User: The target is cytokinin riboside 5'-monophosphate phosphoribohydrolase from Bacillota.

Target sequence: MKICVFGAASKTIDEKYITPVEDMGEYLARHGHSLVFGAGSTGEMGAASRGFKRGGGIIHGVVPRFFKENLDEFVNWDCDEMTLTETMRERKGIMEDLADAFIITPGGAGTFEEFFEVLTLKQLGRHRKPIAIYNIDGYYDHMIDAINYSIKTDFIKANCSQLFKVFDETQFDEMIDYIENDDMGNLTVKDLK

Starting nanobody, numbered sequentially along its chain: EVQLLESGGGEVQPGGSLRLSCAASGFTFSDYTMSWYRQAPGKQREWVSTILYDGFTLYAESVKGRFTISRDNAKNTLYLQMSSLRAEDTAVYYCATAPKFVILKRPSGYDYWGQGTLVTVKP

Co-folded model of the target and the binder:
């Protein structure tokens, strides 16, 4: 499967968030999966790509061309495959279209945006792909609480909780099983509105 | 129909230079990504360099600083200027085309291929 990994690019995040993502990348690659990501060279994106490379997996980076001029040092230009886009919007769309499944690793505002975008598209029936939150060291606990409160107050329909699944680092095997075998069953767009 | 014809191969001494050409027809050349690949005897085809429609370029690490990819959209021609040639550069060189903005470093089923031109660097 082509696995899209979202996560931080920051160089300064604690190693406890890095090592599990690097190990995840290696495991996925050794089990026949490939990576789709934003071609970031550092942080969680760097960890995912190092793991996939160590496991012998194909790495597809999607990056705007203008990063060569402005953000060159933050791009992994050694990806096995690359799509160069004109805009950031096109970058997200292509990553989402190429992917068979999504894994959300610890990240900042851009990662939150990417998660909610793929969640919203799934709610609207634009895809049926698995969405896993890799909740390393409880990083996403507060975001999950916000989602749960939005469900409680009926800003998000309760059936939307079935569109993604949360795993901590002790549940790695369950996360991989979910990614490989998820089926939305009989859920339809009208069940989610 | 897409047609790609490589030329300019030959024998050269170590440290020498060659210029390869790839004549293209059957598509709007200026709208496509163009690449060079090479295949040494008994080895897999490997990516050498890519140039986008507007001149954006990338190179394999093994050829960076020695090879220069270029294109002439008015002549529908792709070029590879090779310098400081080494024995390990001996291969059949192929040009290939891909969709606009796409770089495929691994050979795939998505490219149109030329027939290749042989470059031999003498020992």
């Amino acid at each position: 499967m082509k696995i899209c990994v979202f996560g931080a690019a920051s160089k300064t995040i604690d190693e406890k968030y890095i090592t599990p993502v690097e190990d995840m990348g290696e495991y996925l690659a050794r089990h026949g999966h490939s990576l789709v990501f934003g071609a970031g060279s550092t942080g969680e994106m760097g960890a995912a790509s190092r793991g996939f490379k160590r496991g012998g997996g194909i790495i597809h980076g999607v990056v705007p061309r203008f990063f060569k001029e402005n953000l060159d040092e933050f791009v992994n230009w050694d990806c096995d495959e690359m799509t160069l886009t004109e805009t950031m919007r096109e970058r997200k769309g292509i990553m989402e279209d190429l992917a068979d499944a999504f894994i959300i690793t610890p990240g900042g505002a851009g990662t939150f945006e990417e998660f909610f975008e793929v969640l919203t598209l799934k709610q609207l029936g634009r895809h049926r792909k698995p969405i896993a939150i890799y909740n390393i060291d409880g990083y996403y606990d507060h975001m999950i609480d916000a989602i749960n409160y939005s469900i409680k107050t009926d800003f998000i329909k309760a059936n939307c909780s079935q569109l993604f699944k949360v795993f901590d680092e002790t549940q790695f095997d369950e996360m991989i099983d979910y990614i490989e075998n998820d089926d939305m069953g009989n859920l339809t767009v009208k069940d989610l509105k | 129909e897409v047609q790609l014809l490589e030329s300019g191969g030959g024998e050269v001494q170590p440290g020498g230079s060659l210029r390869l050409s790839c004549a293209a027809s059957g598509f709007t050349f200026s709208d496509y990504t163009m690449s060079w690949y090479r295949q040494a005897p008994g080895k897999q085809r490997e990516w050498v360099s890519t140039i986008l429609y507007d001149g954006f370029t990338l190179y394999a690490e093994s050829v960076k600083g020695r090879f220069t990819i270029s294109r002439d959209n008015a002549k529908n021609t792709l070029y590879l200027q090779m310098s400081s040639l080494r024995a390990e550069d001996t291969a059949v060189y192929y040009c290939a085309t891909a969709p606009k903005f796409v770089i495929l470093k691994r050979p795939s089923g998505y490219d149109y291929w030329g027939q290749g031109t042989l470059v031999t660097v003498k020992p």

Reply: Every structure and binding effect discussed here is a computational prediction, not a measurement.

User: How does the I103Y/K105R mutant bind compared with the starting nanobody?

Reply: It is predicted to bind more weakly, so the starting design stays. In CDR3, I103 forms a backbone hydrogen bond with target M82 and rests against target L84, while K105 hydrogen-bonds to the target backbone at W77, C79 and D80. The mutant cannot be placed reliably. Larger side chains may fit poorly here, but neither change can be blamed individually.

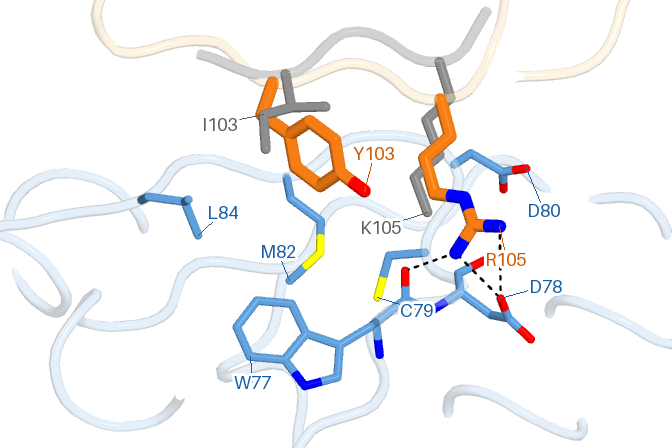
I103Y/K105R near target W77, C79, D80, M82 and L84, with old side chains gray, new ones orange and target residues blue. The close-ups each come from a single predicted structure, whose polar contacts are dashed; some don't hold up in repeat predictions, and the text doesn't count them.

User: Would F101I/R106V be worth keeping?

Reply: No, predicted binding declines. In CDR3, F101 pairs its backbone with that of target L84, and R106 lies against target I58 and forms a salt bridge with target D80. Valine cannot supply that charge, but with two changes and no dependable model of the complex, the cause is uncertain.

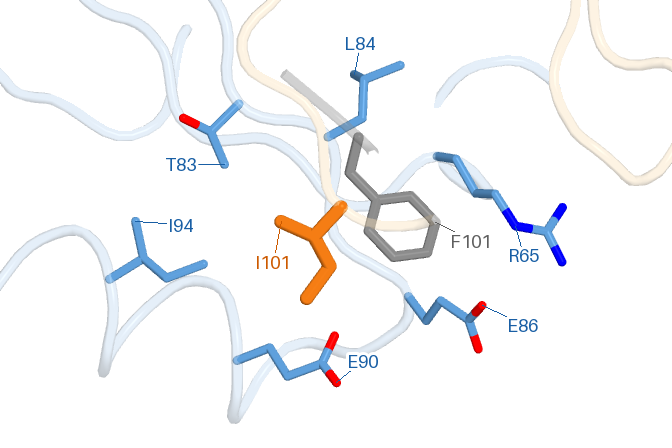
F101I with target R65, T83, L84 and E90.

User: Suppose F56Q is swapped in. Is that an upgrade?

Reply: No, it is a predicted downgrade. The ring of F56, in CDR2, sits against target K68, W77 and L84. No clear binding arrangement emerges with glutamine, whose polar amide is probably a poor substitute for a broad hydrophobic surface beside tryptophan and leucine.

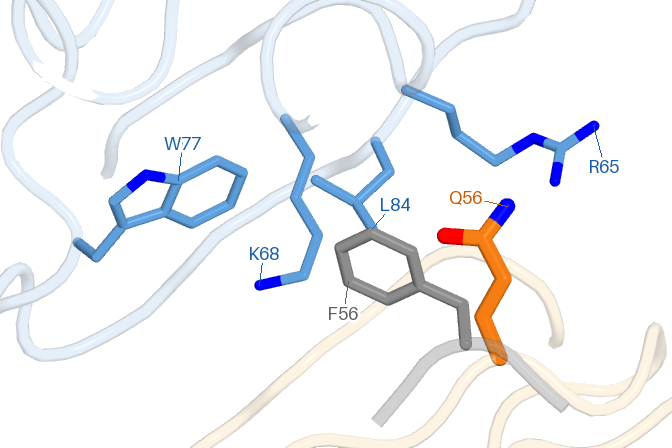
F56Q with target R65, K68, W77 and L84.

User: With T33G, would the complex be more or less stable?

Reply: More stable, by prediction, and this mutant becomes the best design so far. Neither threonine nor glycine at this CDR1 position touches the target consistently. Elsewhere, binder F56 gains contact with target R65, while binder D54 comes near target E86, a potentially repulsive pairing. Removing the side chain may let neighboring loops settle differently, so the benefit is presumably indirect.

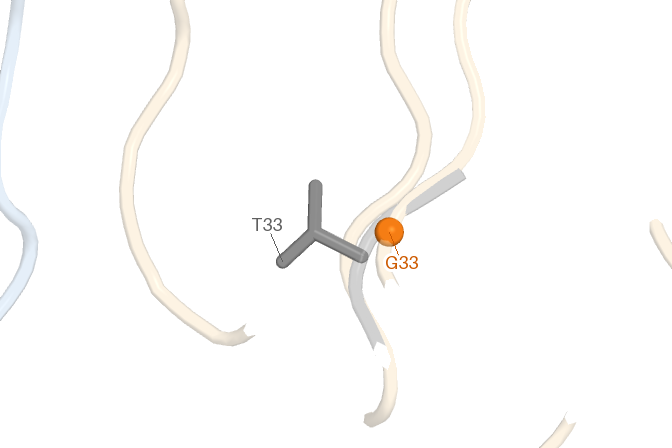
T33G, with no target residue close enough to draw.

User: How does adding L104S affect binding?

Reply: It sharply erodes predicted binding. L104, in CDR3, leans against target E81, whereas the serine mutant has no reliable placement. Although glutamate is charged, its side chain has a nonpolar stretch that leucine can cover, and serine may be too small and polar to do so.

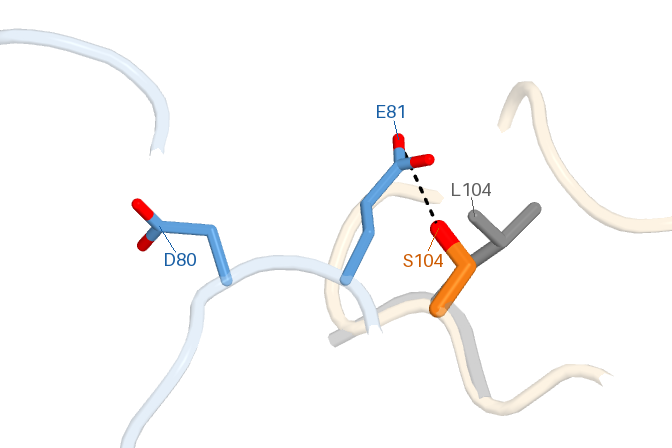
L104S with target D80 and E81.

User: Would you expect I103V to loosen the binder's hold?

Reply: Yes, the modelled hold loosens greatly. Binder I103 has a backbone bond to target M82 and contact with target L84, and neither can be confirmed with valine. Valine offers the same backbone groups but one carbon fewer, which suggests that a close side-chain fit supports the backbone pairing.

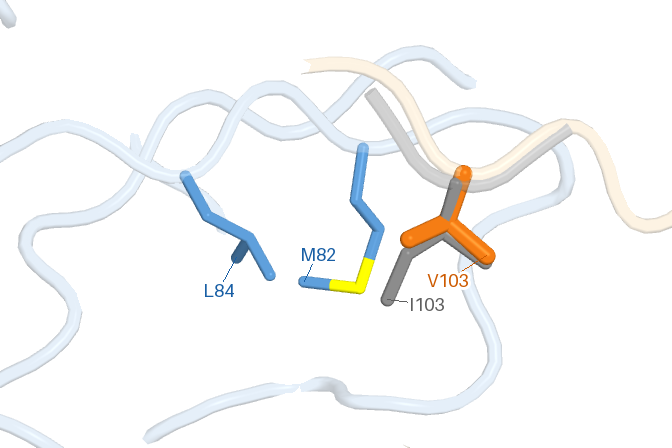
I103V with target M82 and L84.

User: How does the F101L mutant compare with the best design so far?

Reply: It is predicted to bind more weakly. Leucine keeps the backbone hydrogen bond that phenylalanine makes with target L84, so the contacts do not explain the decline.

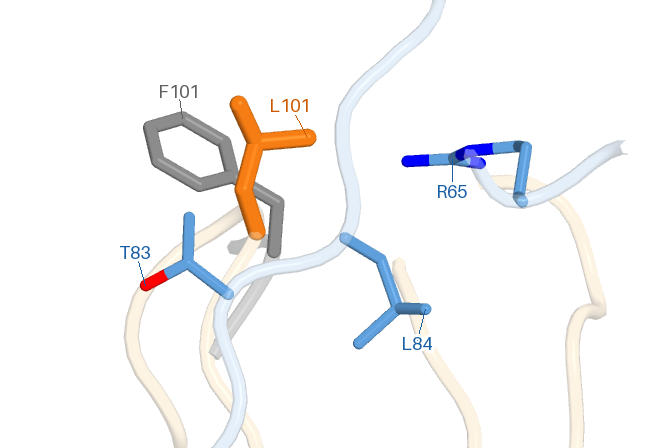
F101L with target R65, T83 and L84.

User: If V102L were adopted, would it be worth keeping?

Reply: No, computed binding falls. V102, in CDR3, rests against target T83, while leucine only grazes target H60, M82 and T83. Binder D54 also moves away from the like charge of target E86, without rescuing the mutant. The longer side chain seems to trade a snug contact for glancing ones.

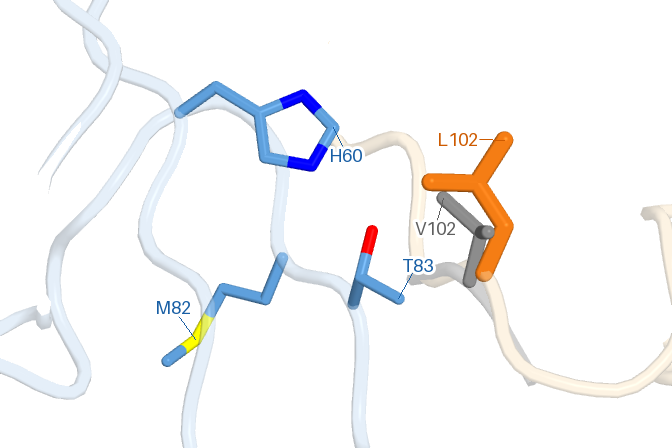
V102L with target H60, M82 and T83.

User: Would swapping in F56I be an upgrade?

Reply: No, it is a large predicted downgrade. Binder F56 now touches target R65, K68, W77 and L84, and the isoleucine mutant finds no convincing fit. Since glutamine also fares poorly, this patch appears to favor the size and flat shape of the ring, beyond hydrophobicity alone.

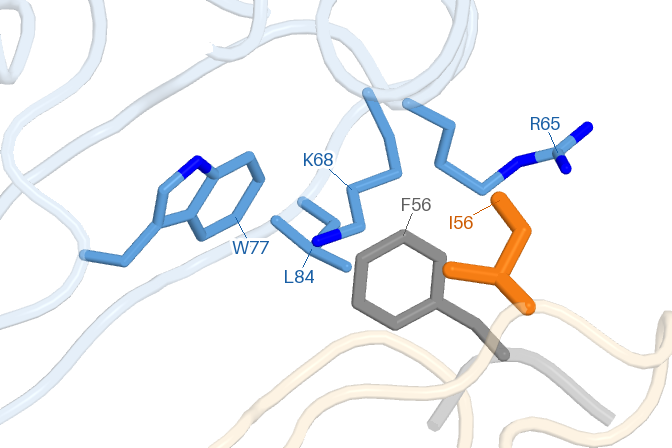
F56I with target R65, K68, W77 and L84.

User: If K105R alone goes into the best design so far, is the complex more or less stable?

Reply: Much less stable in the prediction. Binder K105 bonds to the backbone of target W77, C79 and D80, whereas the arginine mutant's position is unresolved. The positive charge is preserved, so geometry probably matters: lysine's compact amino group may fit among backbone oxygens better than arginine's broad tip.

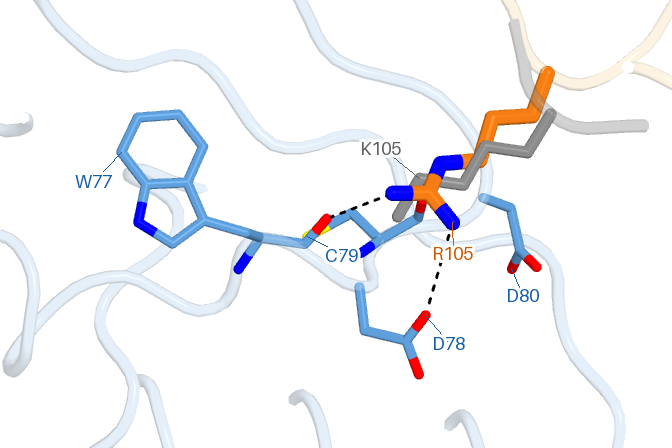
K105R with target W77, D78, C79 and D80.

User: Briefly, what does A98T/S108E do to binding?

Reply: It boosts predicted binding, and both changes join T33G in the best design so far. Neither CDR3 position has a persistent target contact before or after, and binder R106 actually loses its salt bridge to target D80. The contacts do not account for the gain, and neither change can take the credit alone.

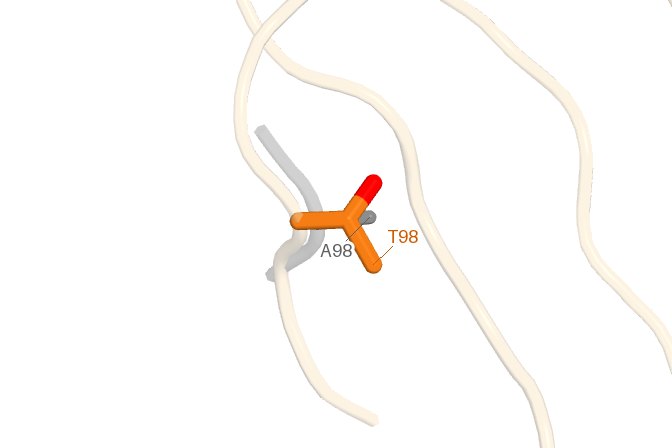
A98T, with no target residue near enough to show.

User: Would you expect I103W/K105R to loosen the hold?

Reply: Yes, it is expected to loosen greatly. Binder I103 engages target M82 and L84, and binder K105 engages target W77, C79 and D80. The mutant yields no trustworthy arrangement. Tryptophan may crowd the paired backbones, but K105R is already damaging alone, so the effect of I103W cannot be separated out.

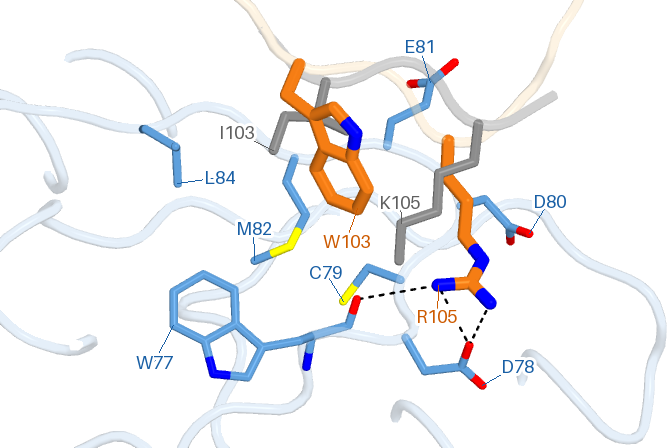
I103W/K105R with target W77, C79, D80, M82 and L84.

User: How does the F101N mutant bind relative to the best design so far?

Reply: It is predicted to bind more tightly, so F101N is carried forward. Asparagine keeps the backbone pairing with target L84 and adds a side-chain hydrogen bond to that residue's backbone. Binder R106 also regains its salt bridge with target D80. Phenylalanine, leucine and isoleucine cannot make the added hydrogen bond, which plausibly explains asparagine's advantage.

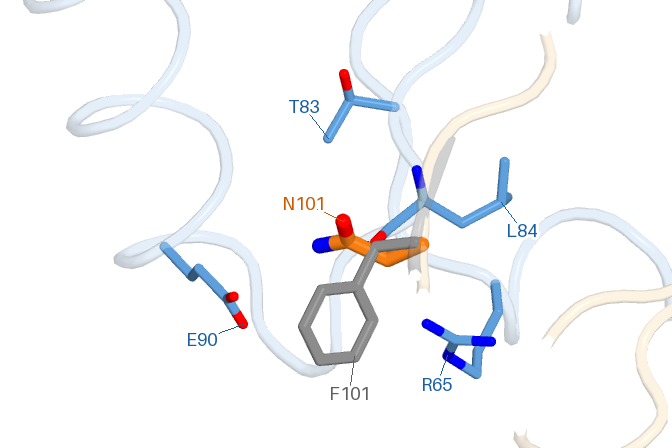
F101N with target R65, T83, L84 and E90.

User: Would Y110A be worth keeping for binding purposes?

Reply: Not especially. Predicted binding barely moves, and the change is not kept. Neither tyrosine nor alanine at this CDR3 position makes lasting contact with the target, consistent with a minor role. The salt bridge from binder R106 to target D80 disappears at no evident cost.

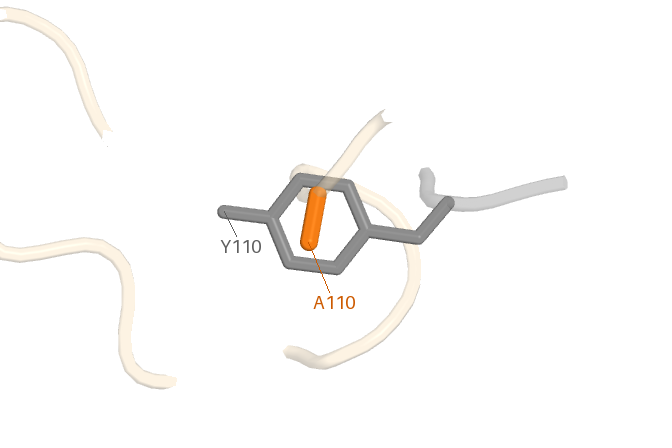
Y110A, with the old binder laid onto the new pose and no target residue close enough to draw.

User: Suppose R106L is swapped in. Would that be an upgrade?

Reply: No, the prediction is a severe downgrade. Binder R106 touches target I58 and D80 and pairs with the latter's charge, while the leucine mutant cannot be positioned with confidence. Other mutants lose that salt bridge without harm, so arginine's reach or its general attraction to this acidic region may matter more than the bridge itself.

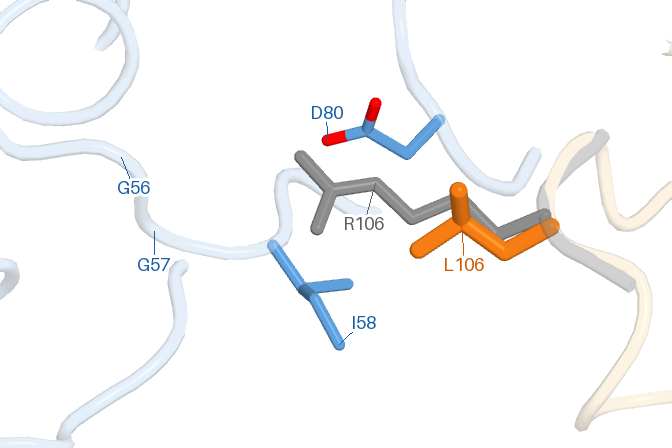
R106L laid onto the earlier design's pose, with target G56, G57, I58 and D80.

User: Would K105R make the complex more or less stable now that A98T/S108E and F101N are present?

Reply: Less stable, as computed, so lysine stays. This time arginine can be placed. It keeps the bonds to the backbone of target W77 and D80 and adds a salt bridge with target D78, but loses lysine's hydrogen bond and contact with target C79. Binder Y53 also gains a hydrogen bond to target E86. These additions apparently do not make up for lysine's fit in the loop.

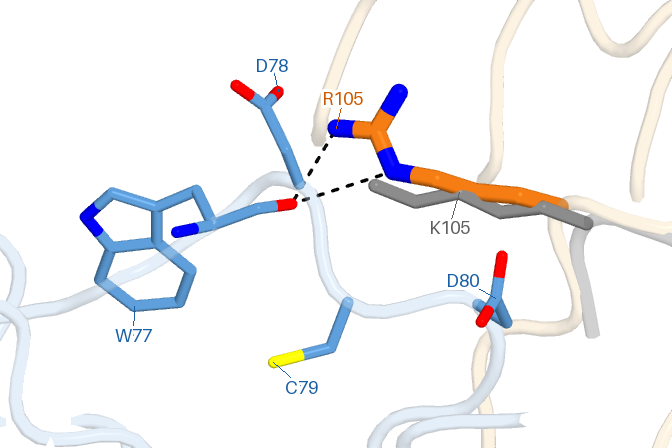
K105R beside target W77, D78, C79 and D80.

User: In short, how does L52I affect binding?

Reply: It leaves predicted binding about as it is, and is not kept. Leucine and isoleucine at this CDR2 position both rest against target L84, suggesting some tolerance in shape. Binder Y53 gains a hydrogen bond to target E86, binder D54 moves away from that glutamate, and binder R106 loses its salt bridge with target D80. These shifts may offset one another.

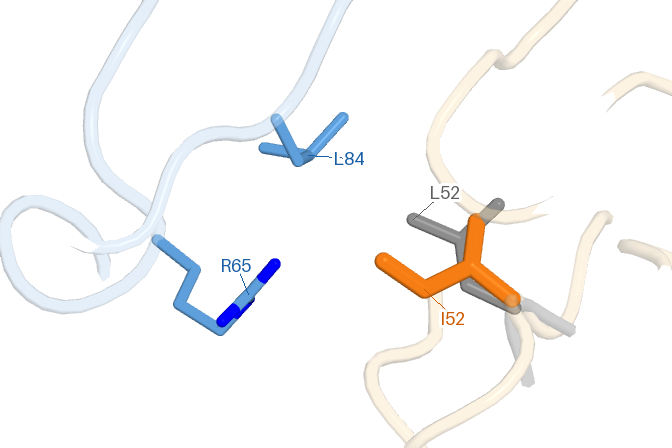
L52I with target R65 and L84.

User: Which design is best overall?

Reply: The T33G/A98T/F101N/S108E mutant, which is predicted to bind far better than the starting nanobody. Its interface is modelled with moderate confidence.

Final sequence: EVQLLESGGGEVQPGGSLRLSCAASGFTFSDYGMSWYRQAPGKQREWVSTILYDGFTLYAESVKGRFTISRDNAKNTLYLQMSSLRAEDTAVYYCATTPKNVILKRPEGYDYWGQGTLVTVKP

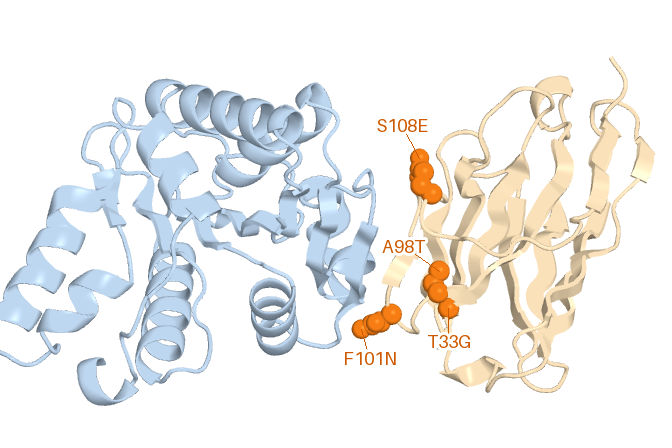
The whole final complex, with the target pale blue, the binder pale orange and side chains that differ from the start as orange spheres.

User: What does this target want from a binder?

Reply: The predictions favor a CDR3 that pairs its backbone with the target strand at M82 and L84 and the adjoining loop at D80. Along that stretch of the binder, they favor asparagine at 101 for an extra hydrogen bond, compact valine at 102, isoleucine at 103 against target L84, and leucine at 104 against target E81. Lysine suits 105, where it bonds to the target loop's backbone, and a long, positive arginine suits 106, beside target I58 and D80.

In CDR2, they favor an aromatic ring at 56 against target R65, K68, W77 and L84. Around it, hydrophobic binder residues L52 and L58 cover target L84 and W77, and binder D54 forms a salt bridge with target R65, though positions 54 and 58 are untested. Away from direct contact, glycine at 33 and the A98T/S108E pair are also favored.

The predictions argue against replacing the binder's ring at 56 with glutamine or isoleucine, shrinking 103 or 104, or putting an aliphatic residue at 106. Even conservative changes such as V102L, I103V and K105R weaken predicted binding, so this site appears to demand a close match in shape as well as in chemistry.